# Shaping a nanobody against a Paenibacillus ABA sandwich protein

The target was a phage ABA sandwich domain-containing protein from Paenibacillus, or possibly one domain of it. The site lay mainly across its strands and adjoining loops, where hydrophobic side chains sat among charged and polar ones.

Target sequence: MTLTREEIQGKKPGREMDALIAEKVLGWTDIRRVNPAVIHSFSADGNHANVGFSPVLYKHVPFPLYSTDISAAWEVVDKLRIAVTPQSIGAPEELSYMAEYENAPYVELKRVFAKTAPETICKCALLAVLNL

Starting nanobody: QVQLVESGGRLVQTGGSLRLSCAASGDTSRLNFMGWFRQAPGKEREFVAAIDLKLDSAYYADSVAGRFTISRDNAKNTVALQMNSLKPEDTAIYYCAANTNARNLFDPKYWGQGTQVTVSS

Computed backbone of the complex, before any changes:
Amino acid sequence: MTLTREEIQGKKPGREMDALIAEKVLGWTDIRRVNPAVIHSFSADGNHANVGFSPVLYKHVPFPLYSTDISAAWEVVDKLRIAVTPQSIGAPEELSYMAEYENAPYVELKRVFAKTAPETICKCALLAVLNL
Amino acid sequence: QVQLVESGGRLVQTGGSLRLSCAASGDTSRLNFMGWFRQAPGKEREFVAAIDLKLDSAYYADSVAGRFTISRDNAKNTVALQMNSLKPEDTAIYYCAANTNARNLFDPKYWGQGTQVTVSS
């Protein structure tokens, strides 16, 4: 399935975005996504729902919450050197952060606004690695 | 130095449509964003819409998303705001605004004089 710029910009932070970041940006493999029809009675989809093969740990573990946890999102910033700019206090809540990526001549400027820094970082990263 | 001149504000009925234009002149090559803010009587000036002049990405306040469309014509340094499904709450003075080297969409350096939009019931 081929993602579009519009699909990425409209995507909510959460499990699907985290899996895309793990796979497309950070090289995780064997990504498992919980089928919505499958219900686990133990965790809230943490360790069992969001597992992949870590290229760093060389084992299957839960991937980080890149789109909601700033510490996890910073791994993405470090890898791609994404610039993150908080907007003025008076900005609309949904446009509170800007992120930018450019790697000329290979990747032209990507720029995105979103509500939180982790979300904005993740969206920018996906636009960058998919060249959208 | 950049000058911004708005046009197109007038009285319209609820449910109607209006198109505002903003022409930029002067040293426009360094503009990064152009957009629209509005100020209703007794209220603070608020963001309406903006367009990224390098990427053609458009951004909207939630209150106007889906009803307003911002667009531009690079050859004429003109930005337009198409306003559909107008409501009395859209009544305001609409200001064109522009940014240069700022990475902050919501602190424009340049402002037009404003154009009045009035939406009657």
């Amino acid at each position: 399935m081929t993602l579009t710029r519009e699909e990425i910009q409209g995507k909510k932070p959460g499990r699907e975005m985290d899996a895309l970041i793990a796979e497309k940006v950070l090289g995780w493999t064997d990504i498992r996504r919980v089928n919505p029809a499958v219900i686990h009675s133990f965790s809230a989809d943490g360790n069992h729902a969001n597992v992949g093969f870590s290229p760093v740990l060389y084992k299957h573990v839960p991937f980080p919450l890149y789109s909601t946890d700033i510490s996890a999102a910073w791994e993405v910033v470090d890898k791609l050197r994404i610039a993150v700019t908080p907007q003025s206090i008076g900005a609309p809540e949904e446009l509170s952060y800007m992120a930018e990526y450019e790697n000329a001549p290979y990747v032209e400027l990507k720029r995105v606004f979103a509500k939180t820094a982790p979300e904005t970082i993740c969206k920018c990263a996906l636009l960058a690695v998919l060249n959208l | 130095q950049v000058q911004l001149v708005e046009s197109g504000g007038r009285l319209v009925q609820t449910g109607g449509s209006l198109r505002l234009s903003c022409a930029a002149s002067g040293d426009t090559s360094r503009l990064n964003f152009m957009g629209w803010f509005r100020q209703a009587p007794g209220k603070e000036r608020e963001f309406v819409a903006a367009i990224d002049l390098k990427l053609d990405s458009a951004y909207y306040a939630d209150s106007v998303a889906g009803r307003f469309t911002i667009s531009r014509d690079n050859a004429k340094n003109t930005v337009a705001l198409q306003m559909n499904s107008l409501k009395p709450e859209d009544t305001a003075i609409y200001y064109c605004a522009a940014n240069t080297n700022a990475r902050n969409l919501f602190d424009p350096k340049y402002w037009g004089q404003g154009t009045q939009v009035t939406v009657s019931s």

All structures and binding outcomes described here came from computational prediction, not measurement. Numbering is sequential along each chain, following no antibody scheme, and residues are the nanobody's unless marked as the target's.

## The hydrophobic patch and its neighbouring loop

Trial 1 put leucine in place of Phe33, which lay in CDR1 against target Phe113, and aspartate in place of Asn104, which hydrogen-bonded from CDR3 to target Ser88. The pair was predicted to weaken binding. Asp104 still held that serine, but Leu33 had no stable partner, suggesting that the ring was missed.

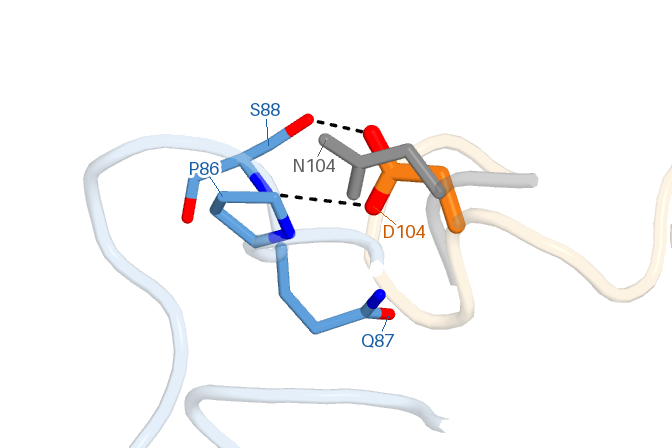
Aspartate (orange) in place of Asn104 (gray), with target Pro86, Gln87 and Ser88 in blue. In every panel, a dashed line is a polar contact in that particular model; a bond that most other predictions lack is treated as absent in the text.

Trial 2 changed CDR2, with arginine in place of Leu55, which touched target Leu109 and Arg111, and asparagine in place of Tyr59, which covered target Leu95 and Phe113. The predicted effect was negative. No reliable pose emerged, though lost hydrophobic packing and repulsion between the arginines were plausible causes.

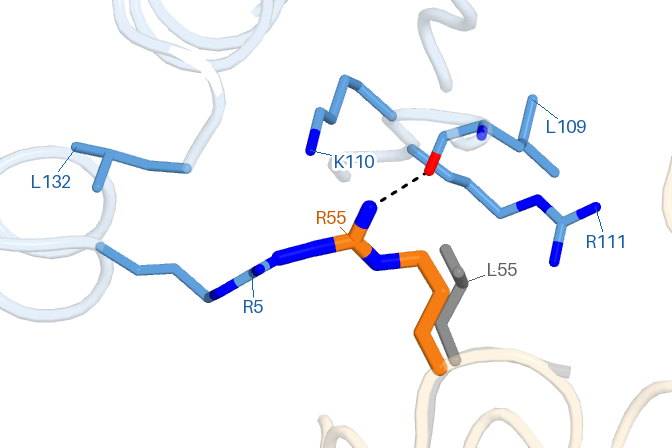
Arginine in place of Leu55, with target Arg5, Leu109 and Arg111.

Trial 3 put threonine in place of CDR2's Ser57, which grazed target Arg5, and serine in place of Asn104, the partner of target Ser88. Predicted binding hardly moved. Thr57 gained a hydrogen bond to the arginine while Ser104 merely brushed target Gln87, perhaps an even trade.

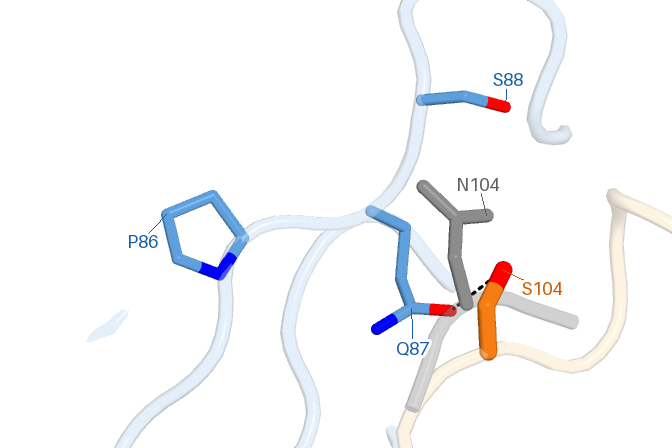
Serine in place of Asn104, with target Gln87 and Ser88.

Trial 4 tested valine in place of Tyr59, over target Leu95 and Phe113. Expected affinity stayed about level. Valine kept both contacts, which probably explained the tolerance. Phe106 took over from Phe33 on target Phe113, and Leu105 lost its backbone hydrogen bond to target Gln87.

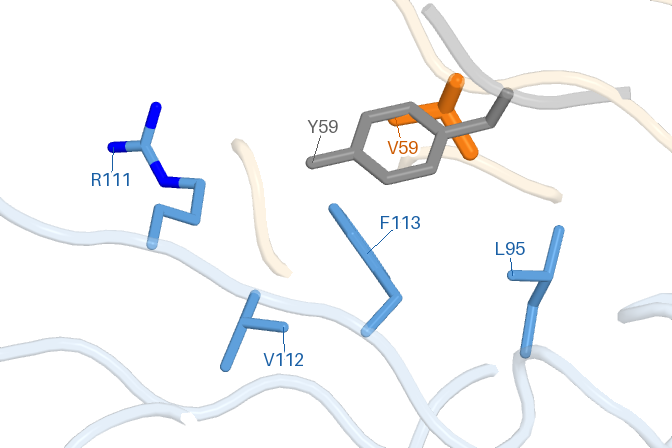
Valine in place of Tyr59, with target Leu95 and Phe113.

Trial 5 combined serine in place of Asp52, CDR2's salt-bridge partner for target Arg111, with phenylalanine in place of Tyr59 on the hydrophobic patch. Binding was predicted to weaken greatly. The pose was uncertain, but losing a charge seemed a likelier cause than losing a hydroxyl.

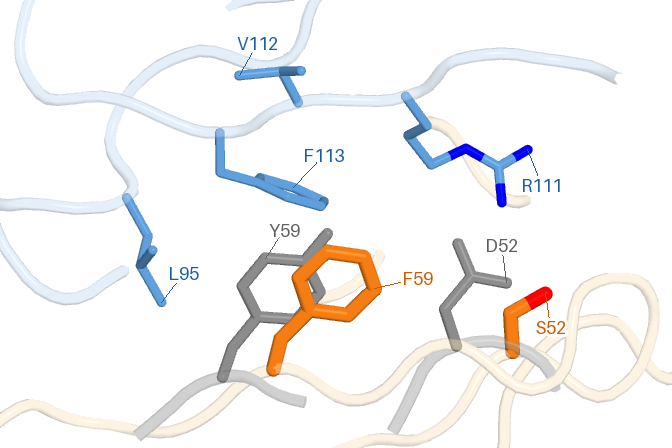
Serine in place of Asp52 and phenylalanine in place of Tyr59, with target Arg111 and Phe113.

Trial 6 put serine in place of Arg30, a CDR1 residue without lasting contacts, and valine in place of CDR3's Phe106, which rested on target Gln87, Ala91, Pro92 and Leu95. The predicted effect was roughly neutral. Valine packed against target Ser88, Gly90, Ala91 and Pro92. Asn104 and Leu105 lost hydrogen bonds, possibly offset as Leu55 bonded through the backbone to target Arg5 and Leu105 reached target Leu95.

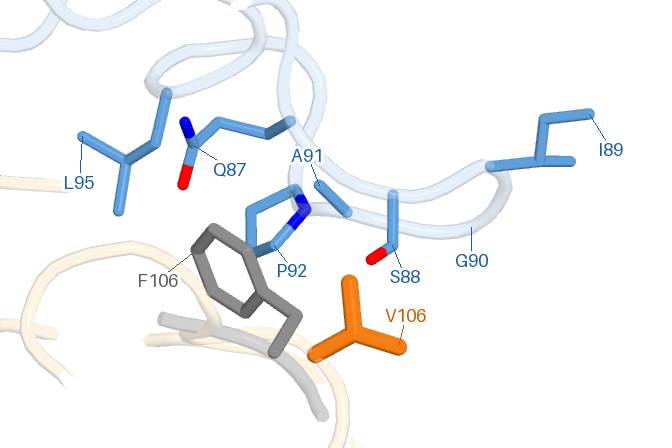
Valine in place of Phe106, with target Ser88, Gly90, Ala91 and Pro92.

Trial 7 tried glutamate in place of Phe106, against the same target loop. Again, expected affinity barely changed. Glutamate hydrogen-bonded to target Ser88 and lay against target Gly90 and Ala91, while Leu55 left target Leu109. The loop apparently accepted polar partners too.

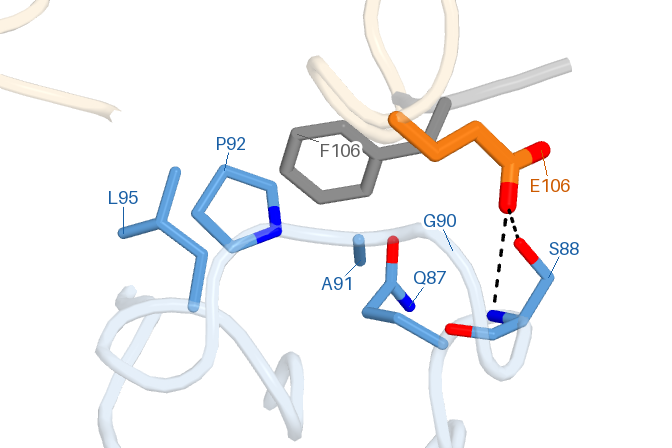
Glutamate in place of Phe106, with target Ser88, Gly90 and Ala91.

## The strand face around target Arg111 and Phe113

Trial 8 put isoleucine in place of Phe33 and valine in place of Tyr59, both neighbours of target Phe113. This was expected to reduce affinity, and the pose was unresolved. Since Val59 alone had been tolerated, the cost probably came from Ile33 or from removing both rings together.

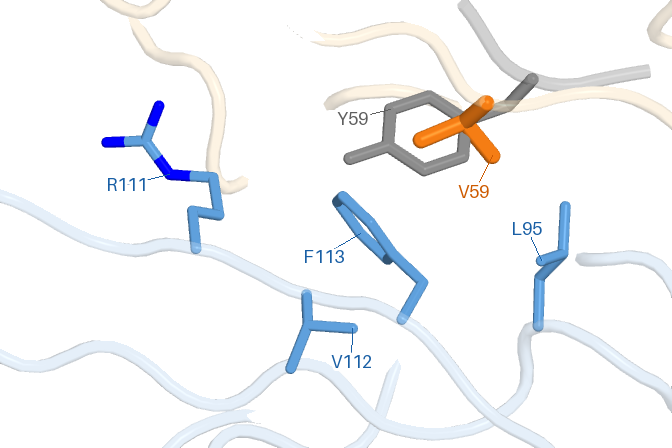
Valine in place of Tyr59, with target Leu95, Arg111 and Phe113.

Trial 9 introduced phenylalanine in place of Leu55, beside target Leu109 and Arg111, and lysine in place of Tyr59, beside target Leu95 and Phe113. The predicted effect was negative. Without a dependable pose, crowding or a charge on the hydrophobic patch remained only possible explanations.

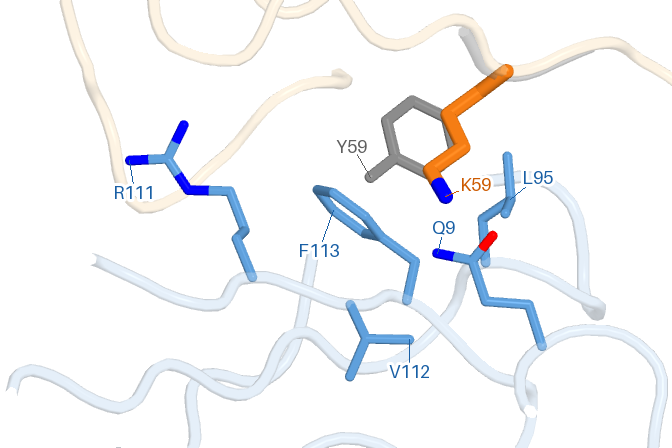
Lysine in place of Tyr59, with target Leu95, Arg111 and Phe113.

Trial 10 put lysine in place of Asp52, opposite target Arg111, and proline in place of CDR3's Arg103, which touched target Met98, salt-bridged to target Glu100 and made a backbone hydrogen bond to target Gln87. Predicted binding fell sharply. No trustworthy pose remained, but removing both salt bridges and constraining the backbone could each have contributed.

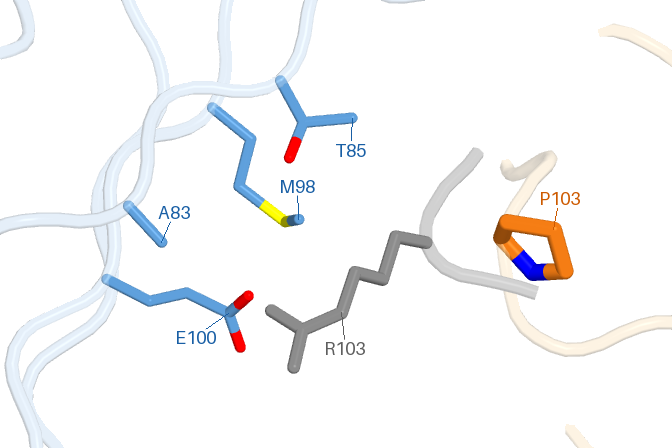
Proline in place of Arg103, with target Met98 and Glu100.

Trial 11, still on the starting sequence, tested tyrosine in place of Phe33, against target Phe113. It was predicted to strengthen binding and became the working design. The ring kept its contact, and Arg103 gained packing on target Thr85. The hydroxyl showed no target partner, so its benefit may have been indirect.

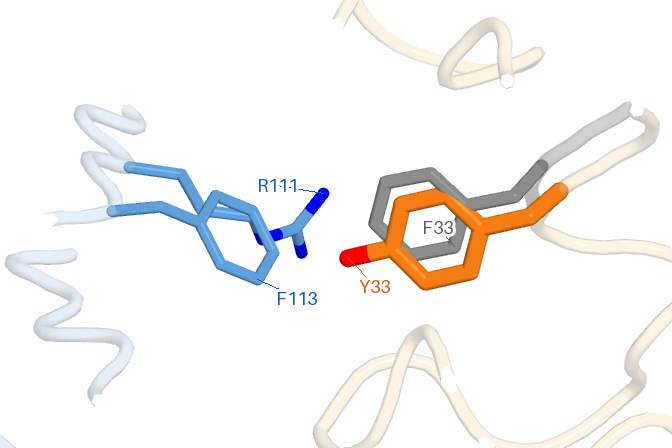
Tyrosine in place of Phe33, with target Arg111 and Phe113.

Trial 12 put glycine in place of Asp52, the partner of target Arg111, and leucine in place of CDR3's Ala102, which skimmed target Met98 and Arg111. Expected affinity dropped steeply, and the nanobody could not be placed reliably. The missing carboxylate was again a suspect, although leucine's bulk might also have mattered.

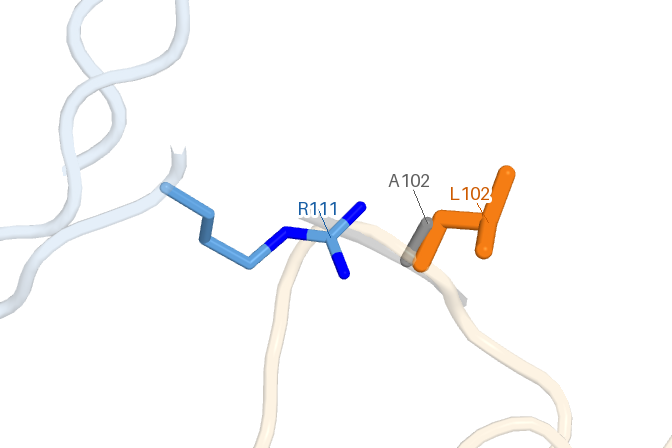
Leucine in place of Ala102, with target Arg111.

## The rim and centre of the interface

Trial 13 brought aspartate in place of Ser57, just within reach of target Arg5, and methionine in place of CDR3's Leu105, which contacted target Phe113 and Gln87. The predicted effect was positive, and both mutations joined the working design. Met105 preserved leucine's contacts, while Asp57 formed a salt bridge with that helical arginine. The bridge was an attractive explanation, but neither mutation was tested alone.

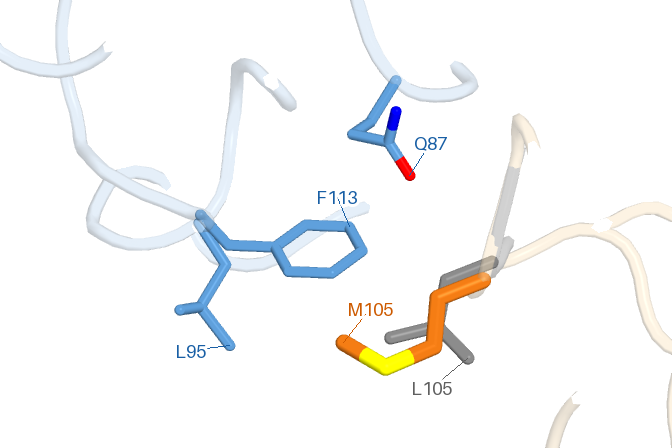
Methionine in place of Leu105, with target Gln87, Leu95 and Phe113.

Trial 14 put valine in place of Tyr33 and phenylalanine in place of Tyr59, both on target Phe113. This was expected to reduce affinity greatly. Val33 lost contact, Phe59 let go of target Leu95, and Arg103 and Asn104 lost hydrogen bonds to target Gln87 and Ser88. Phe106 now met target Phe113, suggesting that CDR3 had shifted.

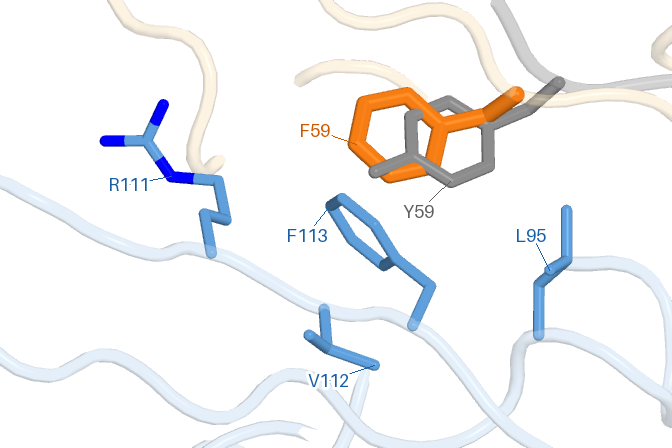
Phenylalanine in place of Tyr59, with target Leu95 and Phe113.

Trial 15 tested glutamine in place of Tyr33, against target Phe113. It was predicted to weaken binding. Gln33 found no lasting partner and the same CDR3 hydrogen bonds disappeared, while Ala102 and Phe106 settled against target Arg111 and Phe113, respectively. This single mutation suggested that the ring helped position CDR3.

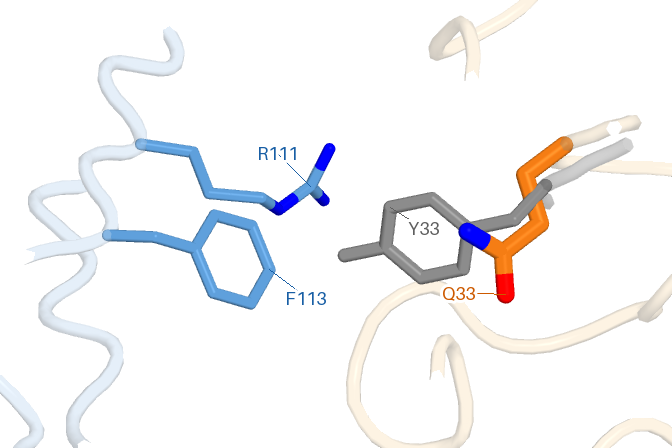
Glutamine in place of Tyr33, with target Arg111 and Phe113.

Trial 16 put leucine in place of both Tyr33, on target Phe113, and Arg103, which touched target Thr85, Met98 and Gln87. The predicted effect was strongly negative. Leu33 disengaged, Leu103 only grazed the surface, and Leu55 and Asn104 lost contacts with target Leu109 and Ser88, respectively. Leucine probably lacked the reach of either original residue.

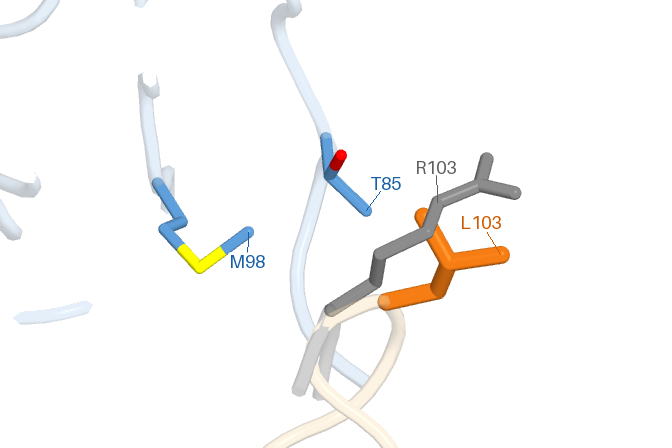
Leucine in place of Arg103, with target Thr85 and Met98.

Trial 17 put threonine in place of both Ala58 in CDR2 and Asn99 in CDR3, neither in regular contact with the target. The pair was expected to enhance affinity and was kept. Neither threonine engaged the target, though Asn104 gained packing on target Gln87. The contacts did not clearly explain the gain; threonine's branching may have steadied the loops.

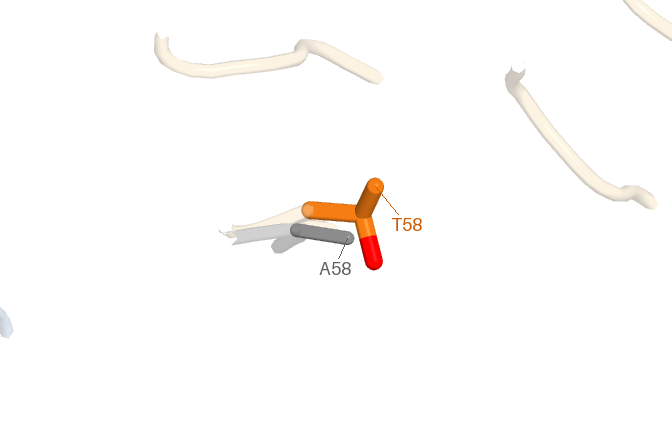
Threonine in place of Ala58, with no target residue near enough to show.

## What the target wants from a binder

The best design came from trial 17 and carried Tyr33, Asp57, Thr58, Thr99 and Met105. It was predicted to bind far better than the starting nanobody, through a confidently modelled interface.

Final nanobody: QVQLVESGGRLVQTGGSLRLSCAASGDTSRLNYMGWFRQAPGKEREFVAAIDLKLDDTYYADSVAGRFTISRDNAKNTVALQMNSLKPEDTAIYYCAATTNARNMFDPKYWGQGTQVTVSS

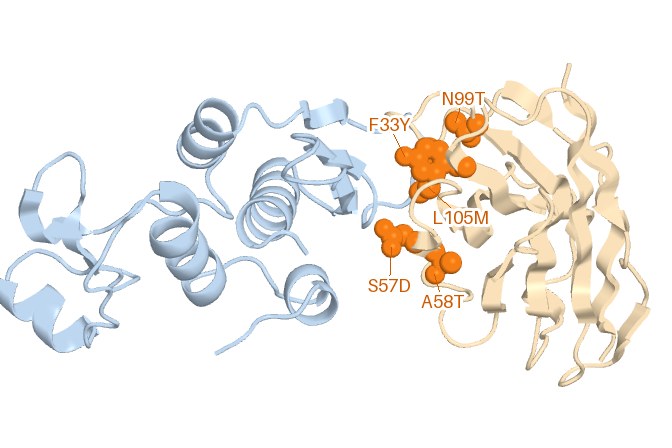
The final complex, with the target pale blue, the nanobody pale orange and its mutated side chains as orange spheres.

The predictions favored hydrophobic cover over target Phe113 and Leu95: an aromatic ring at nanobody position 33, preferably tyrosine, supported by Tyr59 and Met105. Around that centre they favored complementary charges, with Asp52, Asp57 and Arg103 facing target Arg111, Arg5 and Glu100, respectively. Leu55 packed beside the first of these bridges, and CDR3 hydrogen-bonded to target Gln87 and Ser88. Position 106 tolerated valine or glutamate, and position 59 tolerated valine when nothing else changed.

The predictions disfavored nonaromatic residues at position 33, and paired mutations that replaced Leu55 while putting asparagine or lysine at position 59. Every design lacking Asp52 or Arg103 was predicted to bind much more weakly, so both looked worth preserving, although neither was ever mutated alone.